# An antibody Fv against a Paenibacillus helix-turn-helix regulator

The starting design is an antibody Fv that finds no well-defined position on its target, a helix-turn-helix transcriptional regulator from an unclassified Paenibacillus. All structures here are computer models, and every effect on binding is predicted from them rather than measured.

Target sequence: MTNQLTTREQYIQENTNAWSKRGAAFKERRTRMGLSRSRVAESIGTSESTLRRFELGYPVTRSELVARAYEIYLELWLQVVKDIELERGRFLIDQDADEAGKVTVTMREYKKVAEFDTGDAELNGKLAVAFCEGNGGGYGYAI

Starting design: VH: QVQLVQSGAEVKKPGASVKVSCETSGYTFTNYYISWVRQAPGHGLEWMGWINPNSGNTNYAQKLQGRVTMTTDTSTSTAYMELRSLRSDDTAVYYCARMYRVGGLFDYWGQGTLVTVSS VL: DIQMTQSPSSVSASVGDRVTITCRASQGIHDFLAWFQHKPGKAPKLLIYAATLLLSGVPSRFSGSGSGTDFTLTISSLQPEDFATYYCQQTRRGTFTFGQGTRLEIK

Here is the predicted structure of the unmutated complex.
Amino acid sequence: MTNQLTTREQYIQENTNAWSKRGAAFKERRTRMGLSRSRVAESIGTSESTLRRFELGYPVTRSELVARAYEIYLELWLQVVKDIELERGRFLIDQDADEAGKVTVTMREYKKVAEFDTGDAELNGKLAVAFCEGNGGGYGYAI
Amino acid sequence: QVQLVQSGAEVKKPGASVKVSCETSGYTFTNYYISWVRQAPGHGLEWMGWINPNSGNTNYAQKLQGRVTMTTDTSTSTAYMELRSLRSDDTAVYYCARMYRVGGLFDYWGQGTLVTVSS
Amino acid sequence: DIQMTQSPSSVSASVGDRVTITCRASQGIHDFLAWFQHKPGKAPKLLIYAATLLLSGVPSRFSGSGSGTDFTLTISSLQPEDFATYYCQQTRRGTFTFGQGTRLEIK
């Protein structure tokens, strides 16, 4: 063990890999949710340049506080995304082009809740949309 | 399913007060804010304020400070907006909307309540 | 308060047209912007949040772009149901001001 000058340099070297892994994981979570760096920085009370350095694994003053604030914000935002997806995309409309345009409506838990088979593919689709909207739910099409 | 159902249309004289209700269902009432927005005839949307049903904290638009009170009743999952000292330019359709605690998203809206202020 | 200015005030267009509506904030708001569609007799409908994120269930012909002070809503190919008034809203400050609206009318 040597003097304080080598201690700071040694501390940085020993933590750079951990900081890089942590920063990259936060950045991946943020970008997957479509969140900009500037939005997260503003929301957690830091600068965009500070958050960029944190994401890249560079030394950041009070990095544990930044990490905690970032984690809390992402957890809160994840609830927003889940609520939007569950409530606005609750129903799936599956339009089977091979069966004379039969259309089924399922909840995202794969529970069939309605079926429309009038022999008119366009009408079936319109009835499916009306069902979803009439029951207070958003919808998306099965891929 | 999330639903916000507002009280019916009101006709008021200048100087009176109006209290519009917004009964919610299909979600946990205290997990979201309630925001109020109005639209006067021939005008755009005007944000009035929000309330946090969990804490009772409010934030009002500056031009309405002192004339508006927003409250909630968690036992009935209902929000209320009271506007006092009504003027003719308060004639509008009044909406309640569910607002996320993060991000300020207004995803579900009530059907609107027409308040007419005329002498 | 942050002022939101939309342009144009109105647009006349035909089904199938591409339409662009702009919104300018009086000060920087990062990506704290939402777009709403409003039809007479109905409640406003949220289309886009965080300037660019499309709500699930909103048609992909709608898109948003911009950050800072200048924002754009684009409808790539108009459908009959898209004729409405469109509003931007800033969501950076707790007062959530709206633009004055852009009326999209059938030509």

The prefixes H: and L: mark the binder's heavy and light chains, and unprefixed residues belong to the target. Numbering is sequential along each chain, with no antibody scheme applied. Each step is compared with the baseline, the best design so far.

## The CDR loops

Step 1 changes L:Phe32 to Ile in CDR-L1, where the unsettled starting pose leaves the ring's partners unknown. All told, the variant is predicted to bind more weakly, and the phenylalanine stays. The pose remains uncertain, so contacts cannot explain the loss.

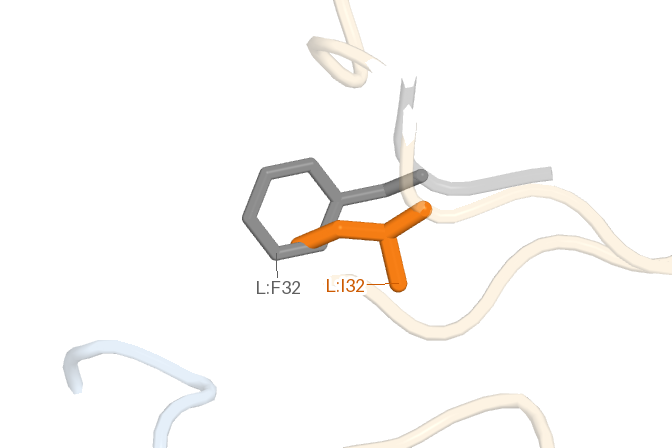
L:Phe32 to Ile, with the old side chain gray and the new one orange; target residues, blue in close-ups, are too distant to appear here. These views use one predicted model apiece and draw its polar contacts as dashes; the description keeps to bonds found in a majority of the models.

Step 2 changes H:Tyr100 to Val in CDR-H3, again at a residue with no assignable partners. With valine, the binder is expected to grip the target worse, so tyrosine is retained. A large aromatic surface is gone, but without a reliable pose its role is unclear.

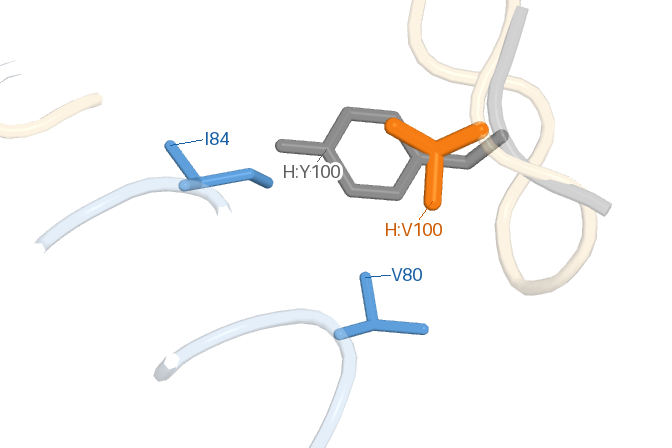
H:Tyr100 to Val, shown with target Val80 and Ile84.

Step 3 changes H:Pro53 to Thr in CDR-H2, whose placement against the target is likewise unknown. Carrying threonine, the binder improves in predicted binding and becomes the baseline. The complex now has a defined pose, although H:Thr53 makes no lasting contact with the target. Proline restricts the backbone, so replacing it may help indirectly by letting the loop relax.

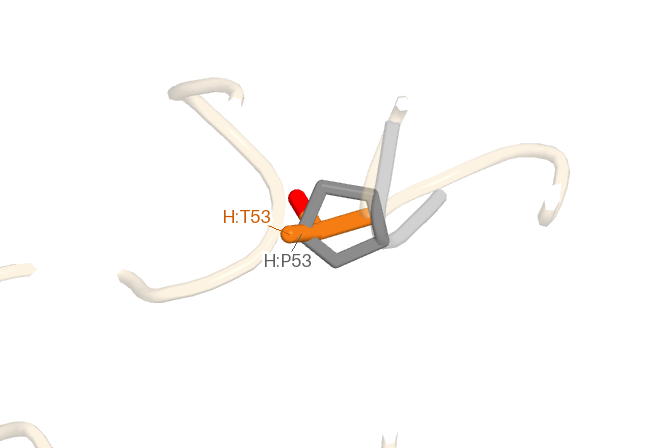
H:Pro53 to Thr, with no target residue near enough to draw.

## Along the Tyr73 to Arg88 helix

Step 4 changes H:Val102 to Phe in CDR-H3, where valine nestles against target Tyr73, Leu76 and Trp77. Predicted affinity is far lower than the baseline's, and valine stays. The variant no longer settles into a clear pose, which suggests that this hydrophobic patch lacks room for a phenyl ring.

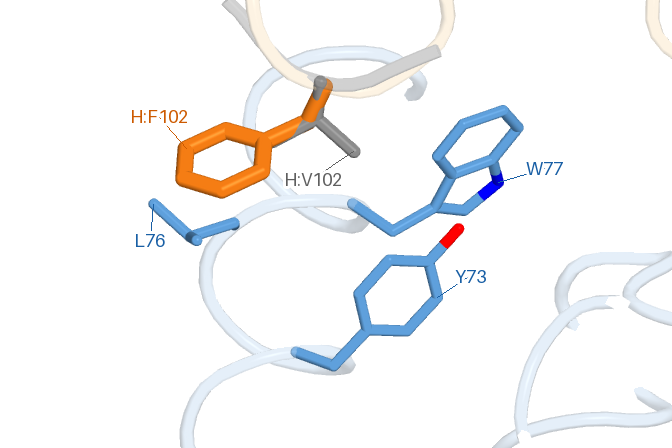
H:Val102 to Phe beside target Tyr73, Leu76 and Trp77.

Step 5 changes L:Leu55 to Phe in CDR-L2, where leucine rests against target Ile84 and Arg88. The substitution is expected to improve binding and is carried forward. The ring lies against Ile84, and neighboring L:Ser56 now touches Glu87, while L:His30 loses its contact with Ser38. A broader hydrophobic face may cover Ile84 better, though the surrounding adjustments could also contribute.

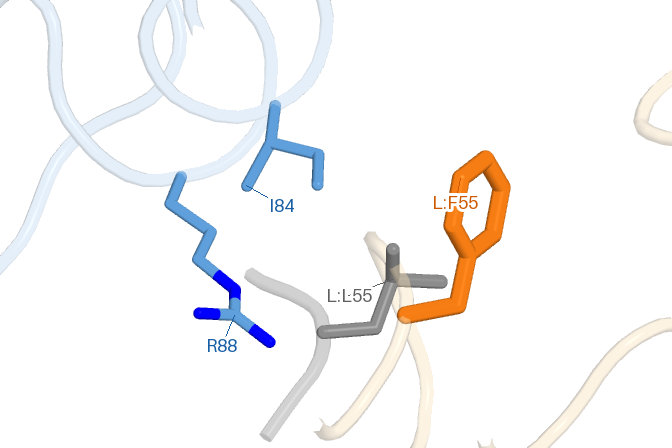
L:Leu55 to Phe beside target Ile84 and Arg88.

## The light chain and the Gly34 to Glu42 stretch

Step 6 changes L:Leu53 to Thr in CDR-L2, where leucine leans on Gly34 in a target loop. The variant's modelled binding falls far short of the baseline's, so it is dropped. No dependable pose remains. A polar side chain that branches next to the backbone may be a poor fit here.

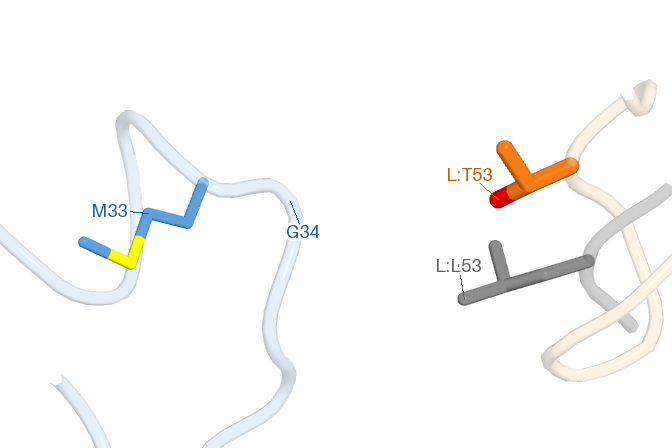
L:Leu53 to Thr near target Met33 and Gly34.

Step 7 changes L:Phe32 to Leu, at a ring that now lies against the target's helical Arg39 and Glu42. Overall, the variant is predicted to bind much more weakly, and the baseline stands. The pose becomes uncertain. Since leucine and the earlier isoleucine are both hydrophobic, the ring's flat shape probably matters as well as its greasiness.

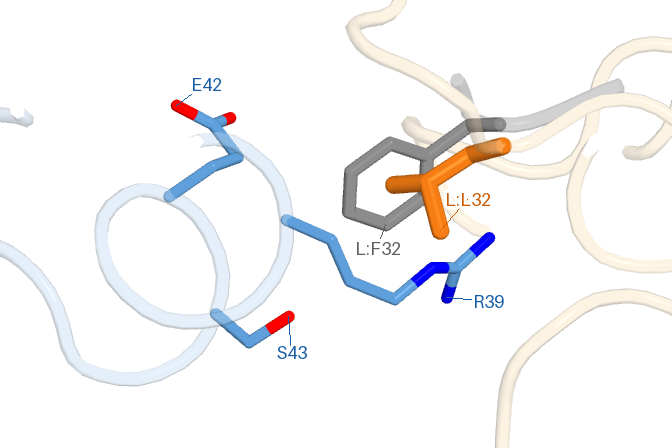
L:Phe32 to Leu beside target Arg39, Glu42 and Ser43.

Step 8 changes L:Phe32 to Asp, replacing the same ring beside Arg39 and Glu42. With aspartate, the binder's computed grip is far worse, and phenylalanine remains. Again no clear pose emerges. Aspartate could in principle pair with Arg39, but it gives up the ring's surface and may repel Glu42.

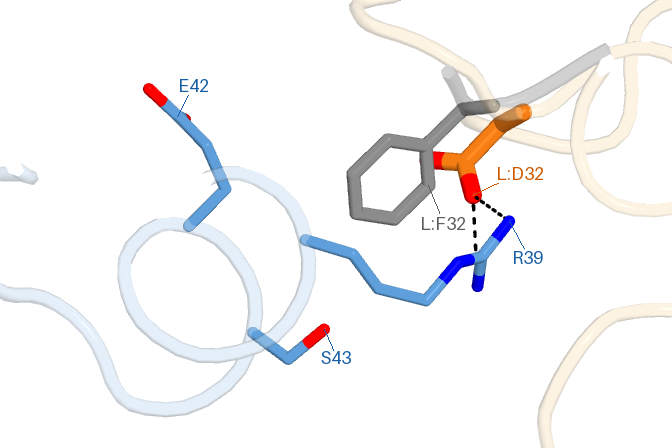
L:Phe32 to Asp beside target Arg39, Glu42 and Ser43.

## CDR-H3 and the surrounding loops

Step 9 combines H:Tyr32 to Leu in CDR-H1 with H:Gly103 to Ala in CDR-H3. The tyrosine touches target Gln79 and hydrogen-bonds to Asp83, while the glycine only grazes Arg39 and Trp77. Carrying both substitutions, the binder improves in predicted binding, and both enter the baseline.

H:Ala103 now presses against Trp77, H:Leu32 has no persistent partner, and the pose shifts. H:Arg98 moves its salt bridge from Asp83 to Glu87, H:Tyr100 and H:Leu105 reach Ile84, and H:Asn31 and H:Tyr100 let go of Gln79. Better hydrophobic contact along the helix may outweigh the lost hydrogen bonds, but neither substitution can be credited alone.

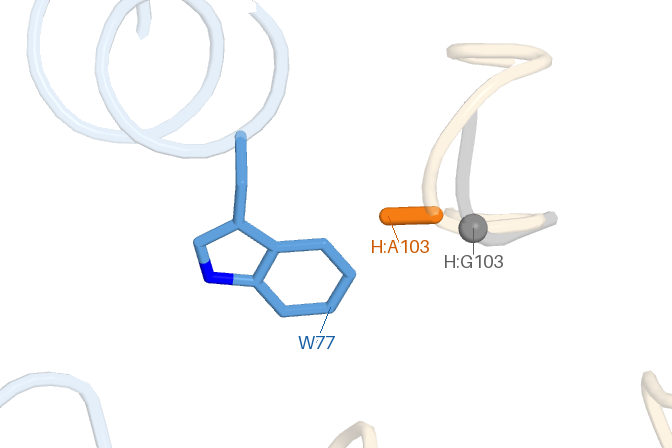
H:Gly103 to Ala beside target Trp77.

Step 10 pairs H:Ala103 to Val with L:Phe32 to Arg, at residues touching target Trp77 and Arg39, respectively. Computed affinity is far below the baseline's, and neither is kept. The binder loses its defined placement. Valine's branch may crowd Trp77, or the new arginine may repel Arg39; this step cannot separate the two.

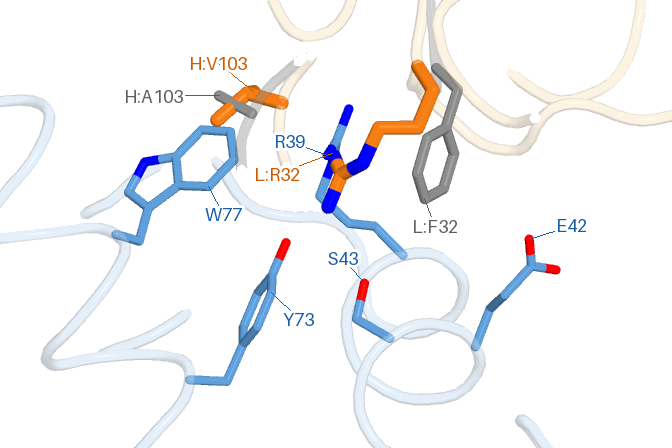
L:Phe32 to Arg and H:Ala103 to Val, with target Arg39, Glu42, Ser43, Tyr73 and Trp77.

Step 11 changes H:Phe106 to Met, at a CDR-H3 residue with no consistent target contact. The substitution is expected to weaken binding greatly and is discarded. Methionine does not engage the target either, yet H:Tyr100 loses Ile84, H:Tyr108 loses its hydrogen bond to Arg88, and L:Arg92 stops packing against Glu42, which L:Phe32 now touches. The phenylalanine probably supports the loop from within, holding other residues in position.

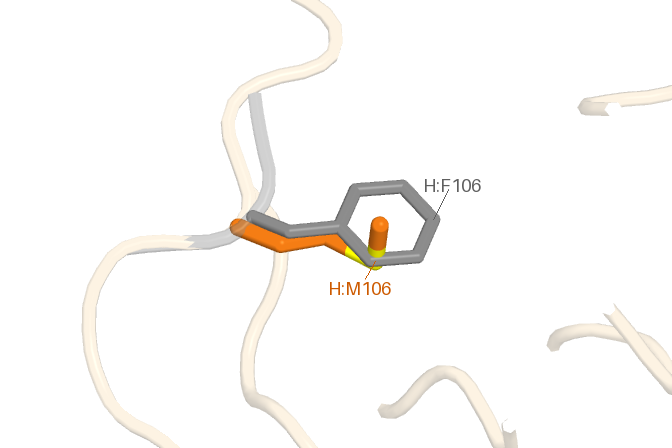
H:Phe106 to Met, with no target residue near enough to draw.

Step 12 changes H:Gly104 to Glu, at another CDR-H3 position without a regular target partner. The variant outperforms the baseline in modelled binding and replaces it. Glutamate forms a salt bridge with Arg39, while H:Val102 gains contact with Val80 and L:Leu53 with Trp77. Charge pairing is the likeliest reason, perhaps helped by the added packing.

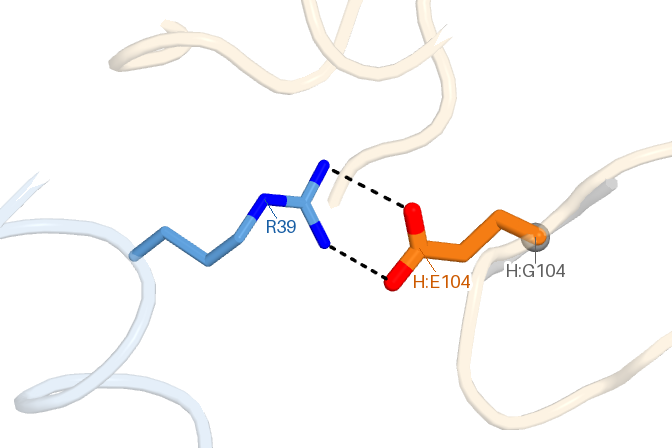
H:Gly104 to Glu beside target Arg39.

Step 13 changes H:Leu105 to Ile in CDR-H3, where leucine sits against target Ile84. On balance, the variant is predicted to bind about as well, so leucine stays. Isoleucine keeps the Ile84 contact, suggesting that either hydrophobic shape serves here.

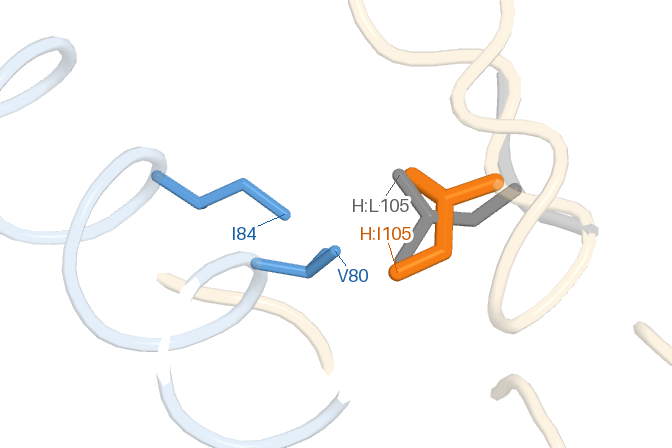
H:Leu105 to Ile beside target Val80 and Ile84.

Step 14 combines H:Ala103 to Pro with L:Leu53 to Ala. Both original residues touch target Trp77, and the leucine also meets Gly34. With this pair, the binder's predicted grip is about the same, and the baseline is unchanged.

H:Pro103 contacts Trp77 and Val80, whereas L:Ala53 has no stable partner. As the pose shifts, H:Val2 reaches Glu87 and H:Val102 trades Val80 for Tyr73. Proline's added contact may offset what the shorter light-chain residue loses, or both substitutions may be nearly neutral.

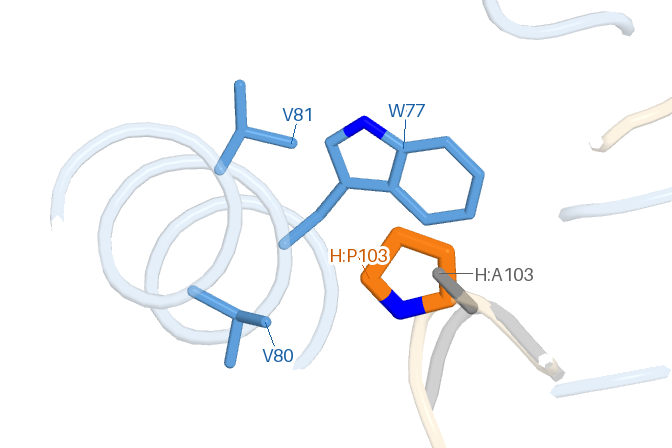
H:Ala103 to Pro beside target Trp77, Val80 and Val81.

Step 15 changes L:Phe32 to His, where the baseline's ring rests on target Arg39. Carrying histidine, the binder is impaired in predicted binding, and phenylalanine is retained. Histidine still lies against Arg39 and hydrogen-bonds to both Arg39 and Glu42, but L:His30 loses its own hydrogen bond to Glu42. Such bonds compete with water, and they may not make up for a smaller, more polar ring.

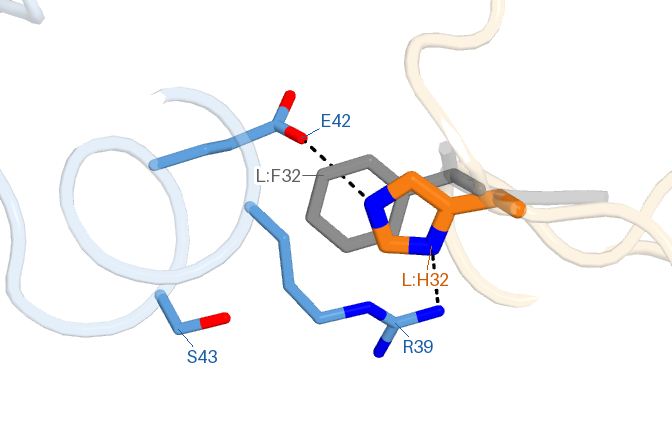
L:Phe32 to His beside target Arg39, Glu42 and Ser43.

## The whole interface

The best design is the baseline reached in step 12, which is predicted to bind far better than the start and has a well-defined modelled interface. It carries H:Tyr32 to Leu, H:Pro53 to Thr, H:Gly103 to Ala, H:Gly104 to Glu and L:Leu55 to Phe.

Final design: VH: QVQLVQSGAEVKKPGASVKVSCETSGYTFTNLYISWVRQAPGHGLEWMGWINTNSGNTNYAQKLQGRVTMTTDTSTSTAYMELRSLRSDDTAVYYCARMYRVAELFDYWGQGTLVTVSS VL: DIQMTQSPSSVSASVGDRVTITCRASQGIHDFLAWFQHKPGKAPKLLIYAATLLFSGVPSRFSGSGSGTDFTLTISSLQPEDFATYYCQQTRRGTFTFGQGTRLEIK

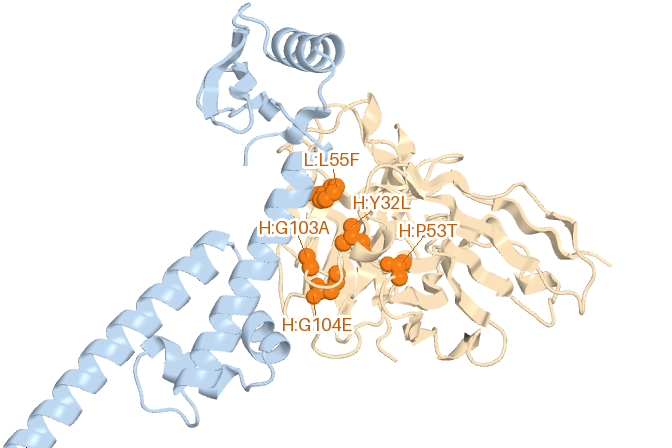
The final complex, with the target pale blue, the binder pale orange and side chains that differ from the start as orange spheres.

The predictions favor hydrophobic cover along the target helix bearing Leu76, Trp77, Val80 and Ile84. Compact H:Val102 and H:Ala103 join L:Tyr49, L:Ala50 and L:Leu53 around Trp77. Ile84 suits larger partners: H:Tyr100, L:Phe55 and either leucine or isoleucine at H:105. Farther along, H:Arg98 pairs with Glu87 and L:Ser56 hydrogen-bonds to Glu85, although H:Asp107 leaves a like charge near Glu87.

Around Arg39 and Glu42, they favor complementary charges beside a nonpolar ring. Acidic H:Glu104 and L:Asp31 meet Arg39, with L:Phe32 lying against it, while L:Arg92, L:Arg93 and L:His30 engage Glu42. Away from direct contact, they favor threonine over proline at H:53 and phenylalanine over methionine at H:106. They argue against a bulky ring at H:102, valine at H:100, threonine at L:53, and aliphatic, polar or charged replacements for L:Phe32.